The binder covers a patch of an archaeal thioredoxin-dependent peroxiredoxin where short strands and loops lie beside a helix, mixing small hydrophobic side chains with polar and acidic ones. It is a 90-residue minibinder that meets this surface with its first and third helices. No experiment stands behind the structures or outcomes described here; all are predictions.

Target sequence: MQATTSIQTGTRAPEFTSLLTTGDVVKLEDYKGKKVVLYFYPKDDTPGCTIEACGLRDQYAKIRELGAEVLGVSVDNVVSHQHFTQKFNLPFQLVADSDKSITRAYGVLNEKSNMARRVTFIIDEKGIVEKVFDPVKADAHTQQVIDALSQ

Starting binder: ESLKEKAERLLEKVERLAKEYAKSKKRKSRESKRLLEQALDAALEIIKIIREYEKQDPKYRRKHEDFFRYLYRVARKLIRYFRRELRRRR

Co-folded model of the target and the binder:
Amino acid sequence: MQATTSIQTGTRAPEFTSLLTTGDVVKLEDYKGKKVVLYFYPKDDTPGCTIEACGLRDQYAKIRELGAEVLGVSVDNVVSHQHFTQKFNLPFQLVADSDKSITRAYGVLNEKSNMARRVTFIIDEKGIVEKVFDPVKADAHTQQVIDALSQ
Amino acid sequence: ESLKEKAERLLEKVERLAKEYAKSKKRKSRESKRLLEQALDAALEIIKIIREYEKQDPKYRRKHEDFFRYLYRVARKLIRYFRRELRRRR
């Protein structure tokens, strides 16, 4: 079992810059003013990761109504993200972390697989981590997110 | 190394360089210009690989059509972005 992330609630979420599914370059700070559901997952288009992404997709309108945006992070490149998004009609953006720098900064890199562990951070409107779900089970993830955002 | 593998390696290089550029707050620095030029060069090399892909036999082309279609869209968008950023420097 991989050690849990060292990122604690009440701390500033590590800043990052990367490419979204759209090919746009964004920074985490661009989302100030909204909560961000920043969820890490191992790999596009695999059974567990698909369950997780589709669950969030199916509740995306509710998540947005609760004042949050969703960003998924994996070590896949932007082309893989575009394929995964198109295949499952995902309405939110995925972040390409092919150099693993974001995954490493959030302390969620699985050292054996060199992929992200399944961990979710809820980041508040000011960029502060308010919840950490580590580890996450794919089939429970969406309800955990909704419950946290409803509090 | 297949054309797809070479393209993936270049895409990941472009992703890294774009990240490094965007982290810089000094848009007009020599380092920022170098990052943009390197990123643009790598993205243009991806276009050359797509041209090589278009010359492959039909079986290979059908197998990887989705990948190269998405790659082209991303590469074009990134090339436009890097050229725009270079122009803003004068």

Each mutant of the binder is made from the best design so far and compared with it.

Is predicted binding gained or reduced with E12N? In the binder's first helix, E12 rests against target S98. Binding is predicted to gain, and N12 is carried forward. The asparagine touches the same serine, so the contacts do not explain the gain. Removing a negative charge near target D97 and D99 may help.

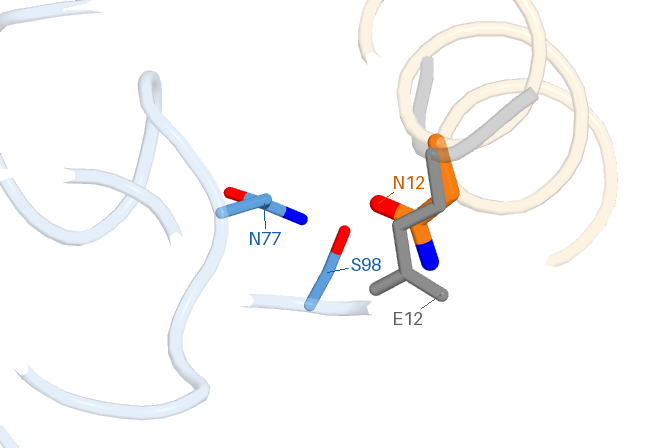
E12N beside target N77 and S98, with the old side chain in gray, the new one in orange and target residues in blue. Only one of the repeated predictions is pictured each time, with dashes for its possible hydrogen bonds; the description keeps to bonds found in a majority of the models.

How does A18H classify: predicted binding increased, decreased or unchanged? A18, in the first helix, only grazes target L19. Decreased, so alanine stays. The histidine reaches target T17 and V25, but binder L11 loses contact with target V78. The larger ring probably disturbs how the helix sits.

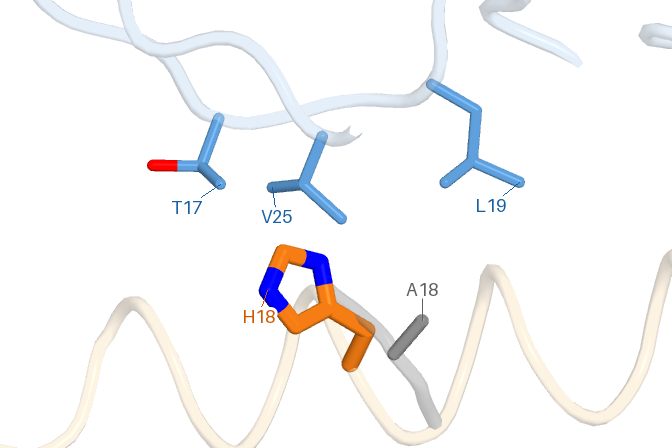
A18H with target T17, L19 and V25.

Is E15V good or bad news for predicted binding? E15, also in the first helix, lies against target N77 and hydrogen-bonds to S98 and the backbone of V78. Bad news: predicted binding suffers greatly. Valine merely brushes target L19, and binder L11 loses target N77 and V79. A short, nonpolar side chain cannot make the glutamate's hydrogen bonds, which likely anchor this helix.

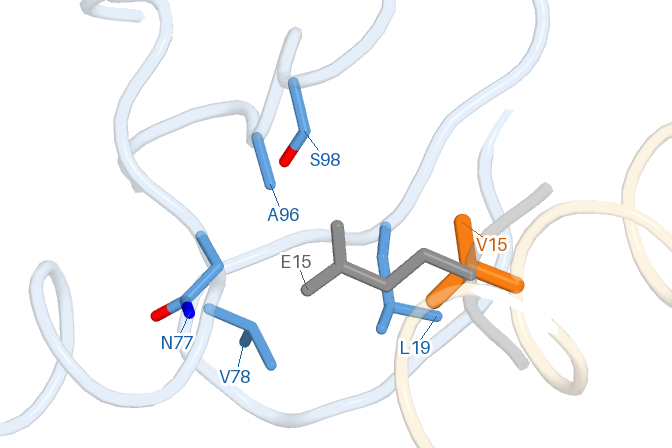
E15V with target L19, N77, V78, A96 and S98.

Is predicted binding preserved in L11V+A22L+Y70L? In the first helix, L11 contacts target N77, V78 and V79, while A22 skims T17, V25 and K27. In the third, Y70 lies along target Q82, H83 and Q86, hydrogen-bonding to Q86. No, the modelled binding is much reduced. V11 misses target V78 and L70 loses Q86, although L22 settles against T17 and V25 and binder N12 gains a hydrogen bond to N77. Losing the tyrosine may matter, but no single mutation can be blamed.

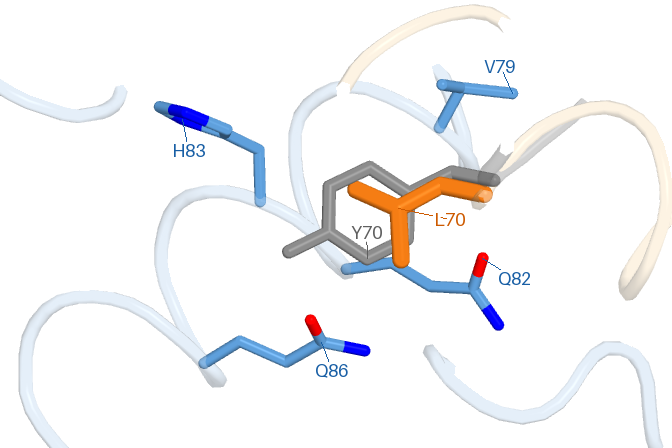
Y70L with target V79, Q82, H83 and Q86.

Is K23E+Y70F+L71P predicted to be harmful or helpful? K23 of the first helix just reaches target T17, Y70 holds the target helix as before, and its neighbour L71 leans on target V79. Very harmful, apparently. E23 makes no lasting contact, F70 loses target Q86 and P71 hardly meets V79. Proline tends to break helices and phenylalanine lacks the hydrogen-bonding hydroxyl, so either could contribute.

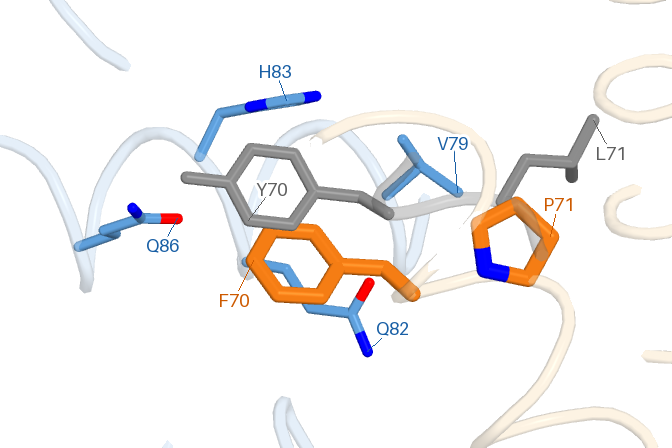
Y70F and L71P with target V79, Q82, H83 and Q86.

Which category fits the prediction for K19Y: affinity-enhancing, affinity-reducing or affinity-neutral? K19, in the first helix, touches target T17 and S18, forms a salt bridge with D99 and hydrogen-bonds to S101. Affinity-reducing, in the model. Tyrosine contacts target S18 and A96 and bonds to the A96 backbone, but the binder shifts. Its Y70 gives up target H83 and the bond to Q86, bonding instead to the T21 backbone. The new contacts apparently cannot replace the lysine's charge pairing.

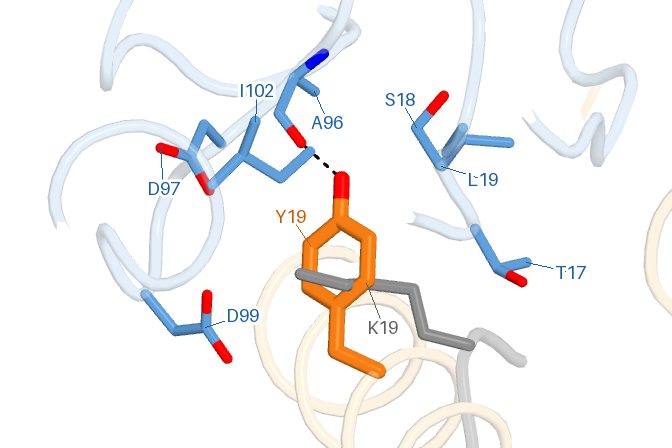
K19Y with target T17, S18, L19, A96, D97, D99 and I102.

Does K77E gain or lose predicted binding? K77, in the binder's third helix, touches target T22, hydrogen-bonds to its backbone and forms a salt bridge with D24. It loses heavily. Glutamate finds no stable contact with the target. The likely reason is that it faces an aspartate of like charge and cannot donate a hydrogen bond to the backbone.

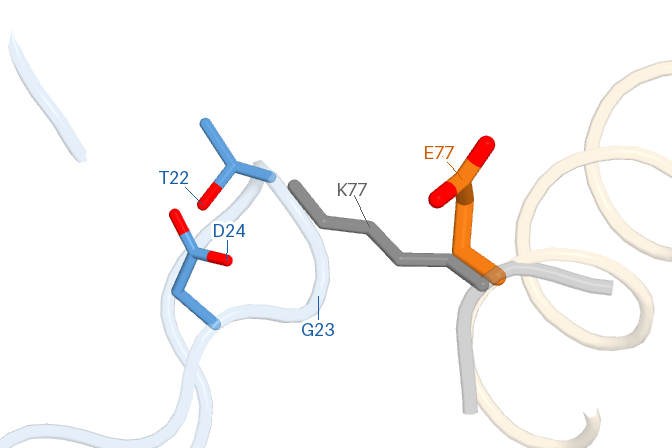
K77E with target T22, G23 and D24.

Is predicted binding increased, decreased or unchanged by K19L? Binder K19 is again the lysine linking target D99 and S101 while touching T17 and S18. Sharply decreased. Leucine keeps target T17 and S18 but neither polar link, and binder L11 loses target V78. This suggests that the lysine's charged tip matters more than its hydrocarbon stem.

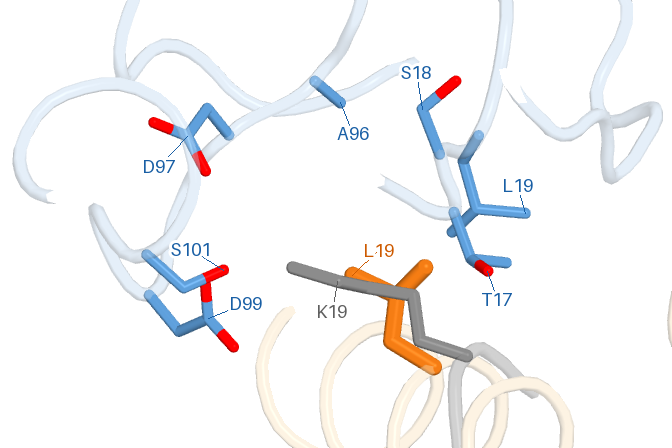
K19L with target T17, S18, L19, A96, D97, D99 and S101.

What news does Y81F bring for predicted binding? Y81, in the third helix, has only glancing contact with target V25. Neutral news, and tyrosine stays. Phenylalanine sits more firmly against V25 with no clear benefit, so the hydroxyl seems dispensable at this edge of the interface.

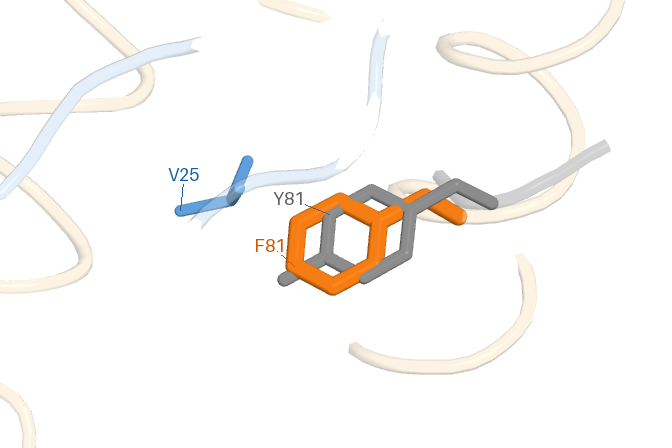
Y81F with target V25.

Does L71A preserve predicted binding? L71 rests on target V79 from the third helix. It is preserved and improved, and A71 joins N12 in the best design so far. Alanine scarcely touches V79. Binder E15 picks up target S98 and the like-charged D97, while binder L11 loses target N77 and V78 and binder K19 loses S18. These contacts offer no clear explanation, though a smaller side chain may let the helices settle differently.

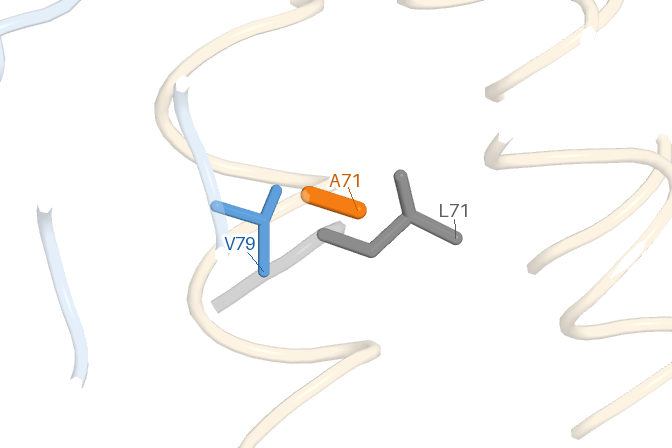
L71A with target V79.

Is L11M+A71G+V74F helpful or harmful to predicted binding? L11 now contacts target V79, A71 grazes it, and V74 of the third helix sits against target G23 and V78. Strongly harmful, apparently. M11 and G71 keep much the same contacts, while F74 trades target G23 for V79, and binder E15 moves from target A96 and D97 to N77. Glycine may loosen the helix or the ring may crowd the interface; this mutant cannot separate the two.

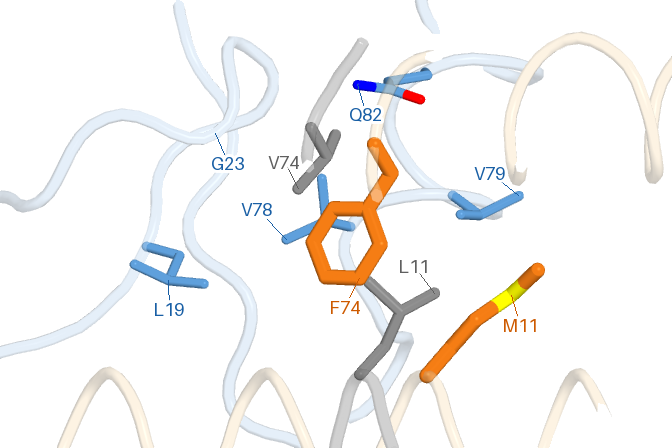
V74F and L11M with target L19, G23, V78, V79 and Q82.

Is E8D+K23A+V74L predicted to enhance affinity, reduce it or leave it alone? In the first helix, E8 brushes target N77 and K23 has no lasting contact, while V74 touches target G23 and V78. It is expected to enhance affinity, and all three mutations are carried forward. D8 hydrogen-bonds to target N77, as does binder N12. A23 meets target T17, and L74 rests on V78. Binder E15 leaves target D97, though it also loses a bond to the S98 backbone. Better hydrogen bonding at N77 and less repulsion are plausible reasons, but the credit belongs to the set.

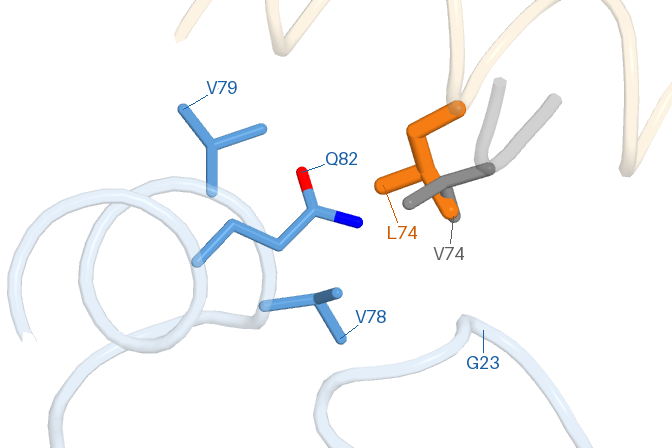
V74L with target G23, V78, V79 and Q82.

Is predicted binding gained or reduced with N12L+A23L+A71M? N12 hydrogen-bonds to target N77, A23 touches target T17, and A71 is only just in reach of V79. Greatly reduced. L12 loses the hydrogen bond and only skims target S98, while L23 keeps T17 and M71 presses on V79. Binder E15 loses target L19, and binder K19 loses S18. The missing bond, the added bulk or both may be responsible.

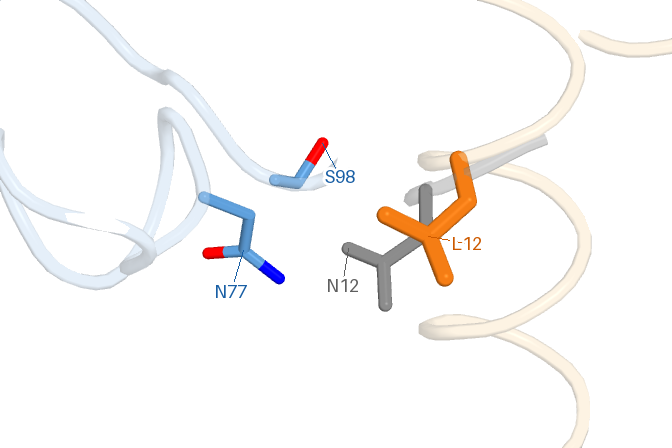
N12L with target N77 and S98.

How does D66E classify: predicted binding increased, decreased or unchanged? D66, in the third helix, lies against target H83. Essentially unchanged, so aspartate stays. Glutamate keeps both the charge and the contact, and its extra length seems to add nothing.

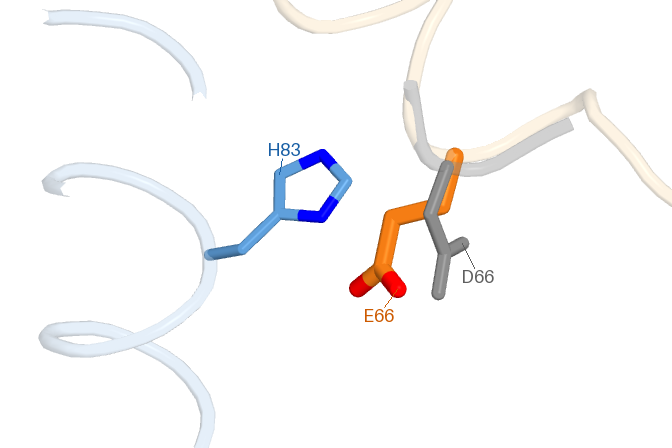
D66E with target H83.

Is F67Y good or bad news for predicted binding? F67, in the third helix, covers target V79. Neither, and phenylalanine is retained. Tyrosine makes the same contact, suggesting that the shared ring does the work.

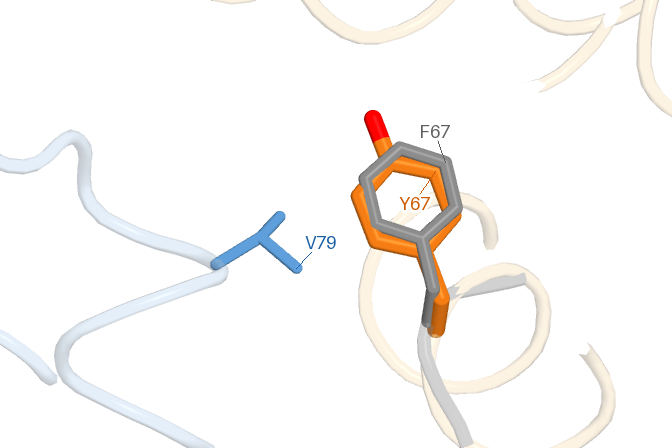
F67Y with target V79.

Is predicted binding preserved with L11Q? L11 contacts target V79 from the first helix. Yes, essentially preserved, though the mutation is not carried forward. Glutamine touches target N77 as well as V79, while binder Y70 loses V79. This position apparently need not be strictly hydrophobic.

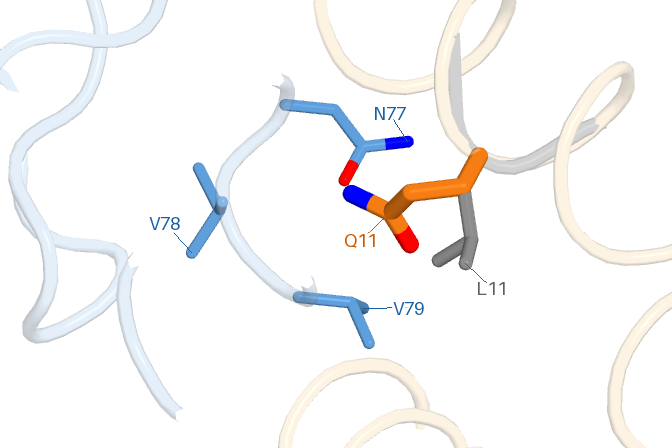
L11Q with target N77, V78 and V79.

Is K19H predicted to be harmful or helpful? Binder K19 touches target S18 and retains its salt bridge with D99 and hydrogen bond to S101. Very harmful, apparently. Histidine touches and hydrogen-bonds to S18 but loses both of those links, and binder A23 leaves target T17. Like tyrosine and leucine, a mostly uncharged histidine is probably a poor partner for the aspartate.

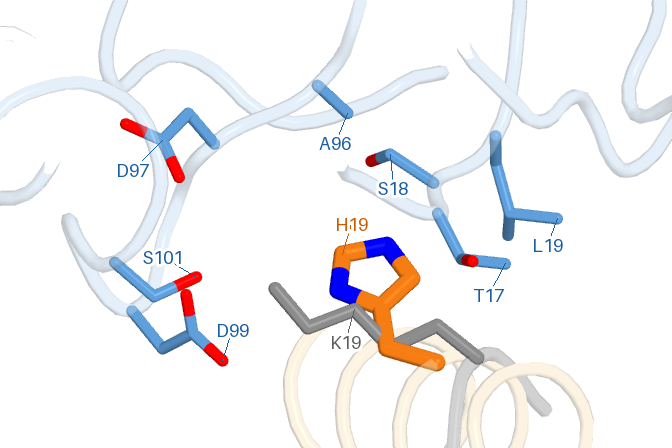
K19H with target T17, S18, L19, A96, D97, D99 and S101.

Which category fits the prediction for K63E: affinity-enhancing, affinity-reducing or affinity-neutral? K63, in the third helix, has no persistent contact with the target. Affinity-neutral in the model, so lysine stays. Glutamate makes no lasting contact either, which probably explains why reversing this charge matters so little.

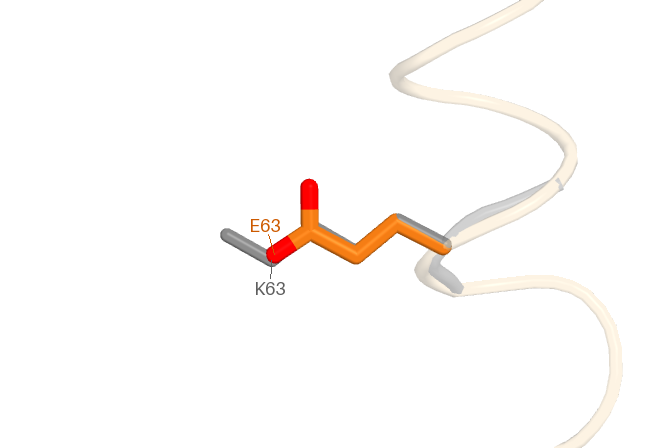
K63E, with no target residue close enough to be drawn.

The best design overall is E8D+E12N+K23A+L71A+V74L. It is predicted to bind far better than the starting binder, and its interface is modelled with confidence.

Final binder: ESLKEKADRLLNKVERLAKEYAASKKRKSRESKRLLEQALDAALEIIKIIREYEKQDPKYRRKHEDFFRYAYRLARKLIRYFRRELRRRR

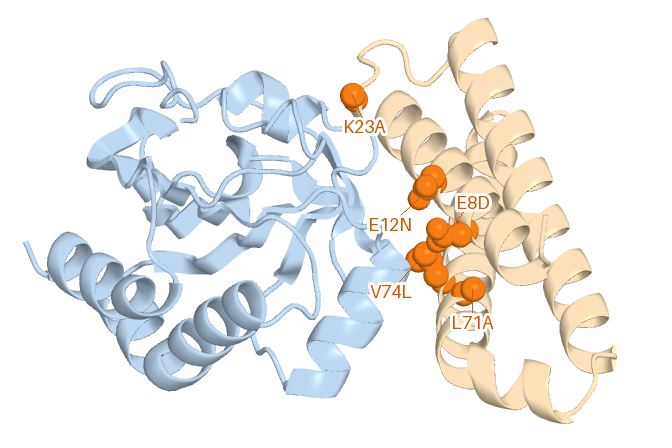
The whole final complex, with the target in pale blue, the binder in pale orange and side chains that differ from the start as orange spheres.

For this target, the predictions favor three polar anchors on the binder. K19 pairs with target D99 and bonds to S101, K77 pairs with target D24 and bonds to the T22 backbone, and E15 bonds to the target's V78 backbone. Short polar side chains at binder positions 8 and 12 suit target N77, although D8 is seen only alongside other mutations.

Around these anchors, the predictions favor modest packing: alanine at binder positions 18 and 71, an aromatic ring at 67 over target V79 and, with less direct support, A23 against target T17, L74 against V78 and Y70 along Q82, H83 and Q86. Binder positions 11, 63, 66 and 81 tolerate the single substitutions tried. The changes to avoid are removing or reversing an anchor's charge, adding bulk at position 18 and, probably, putting proline or glycine in the third helix.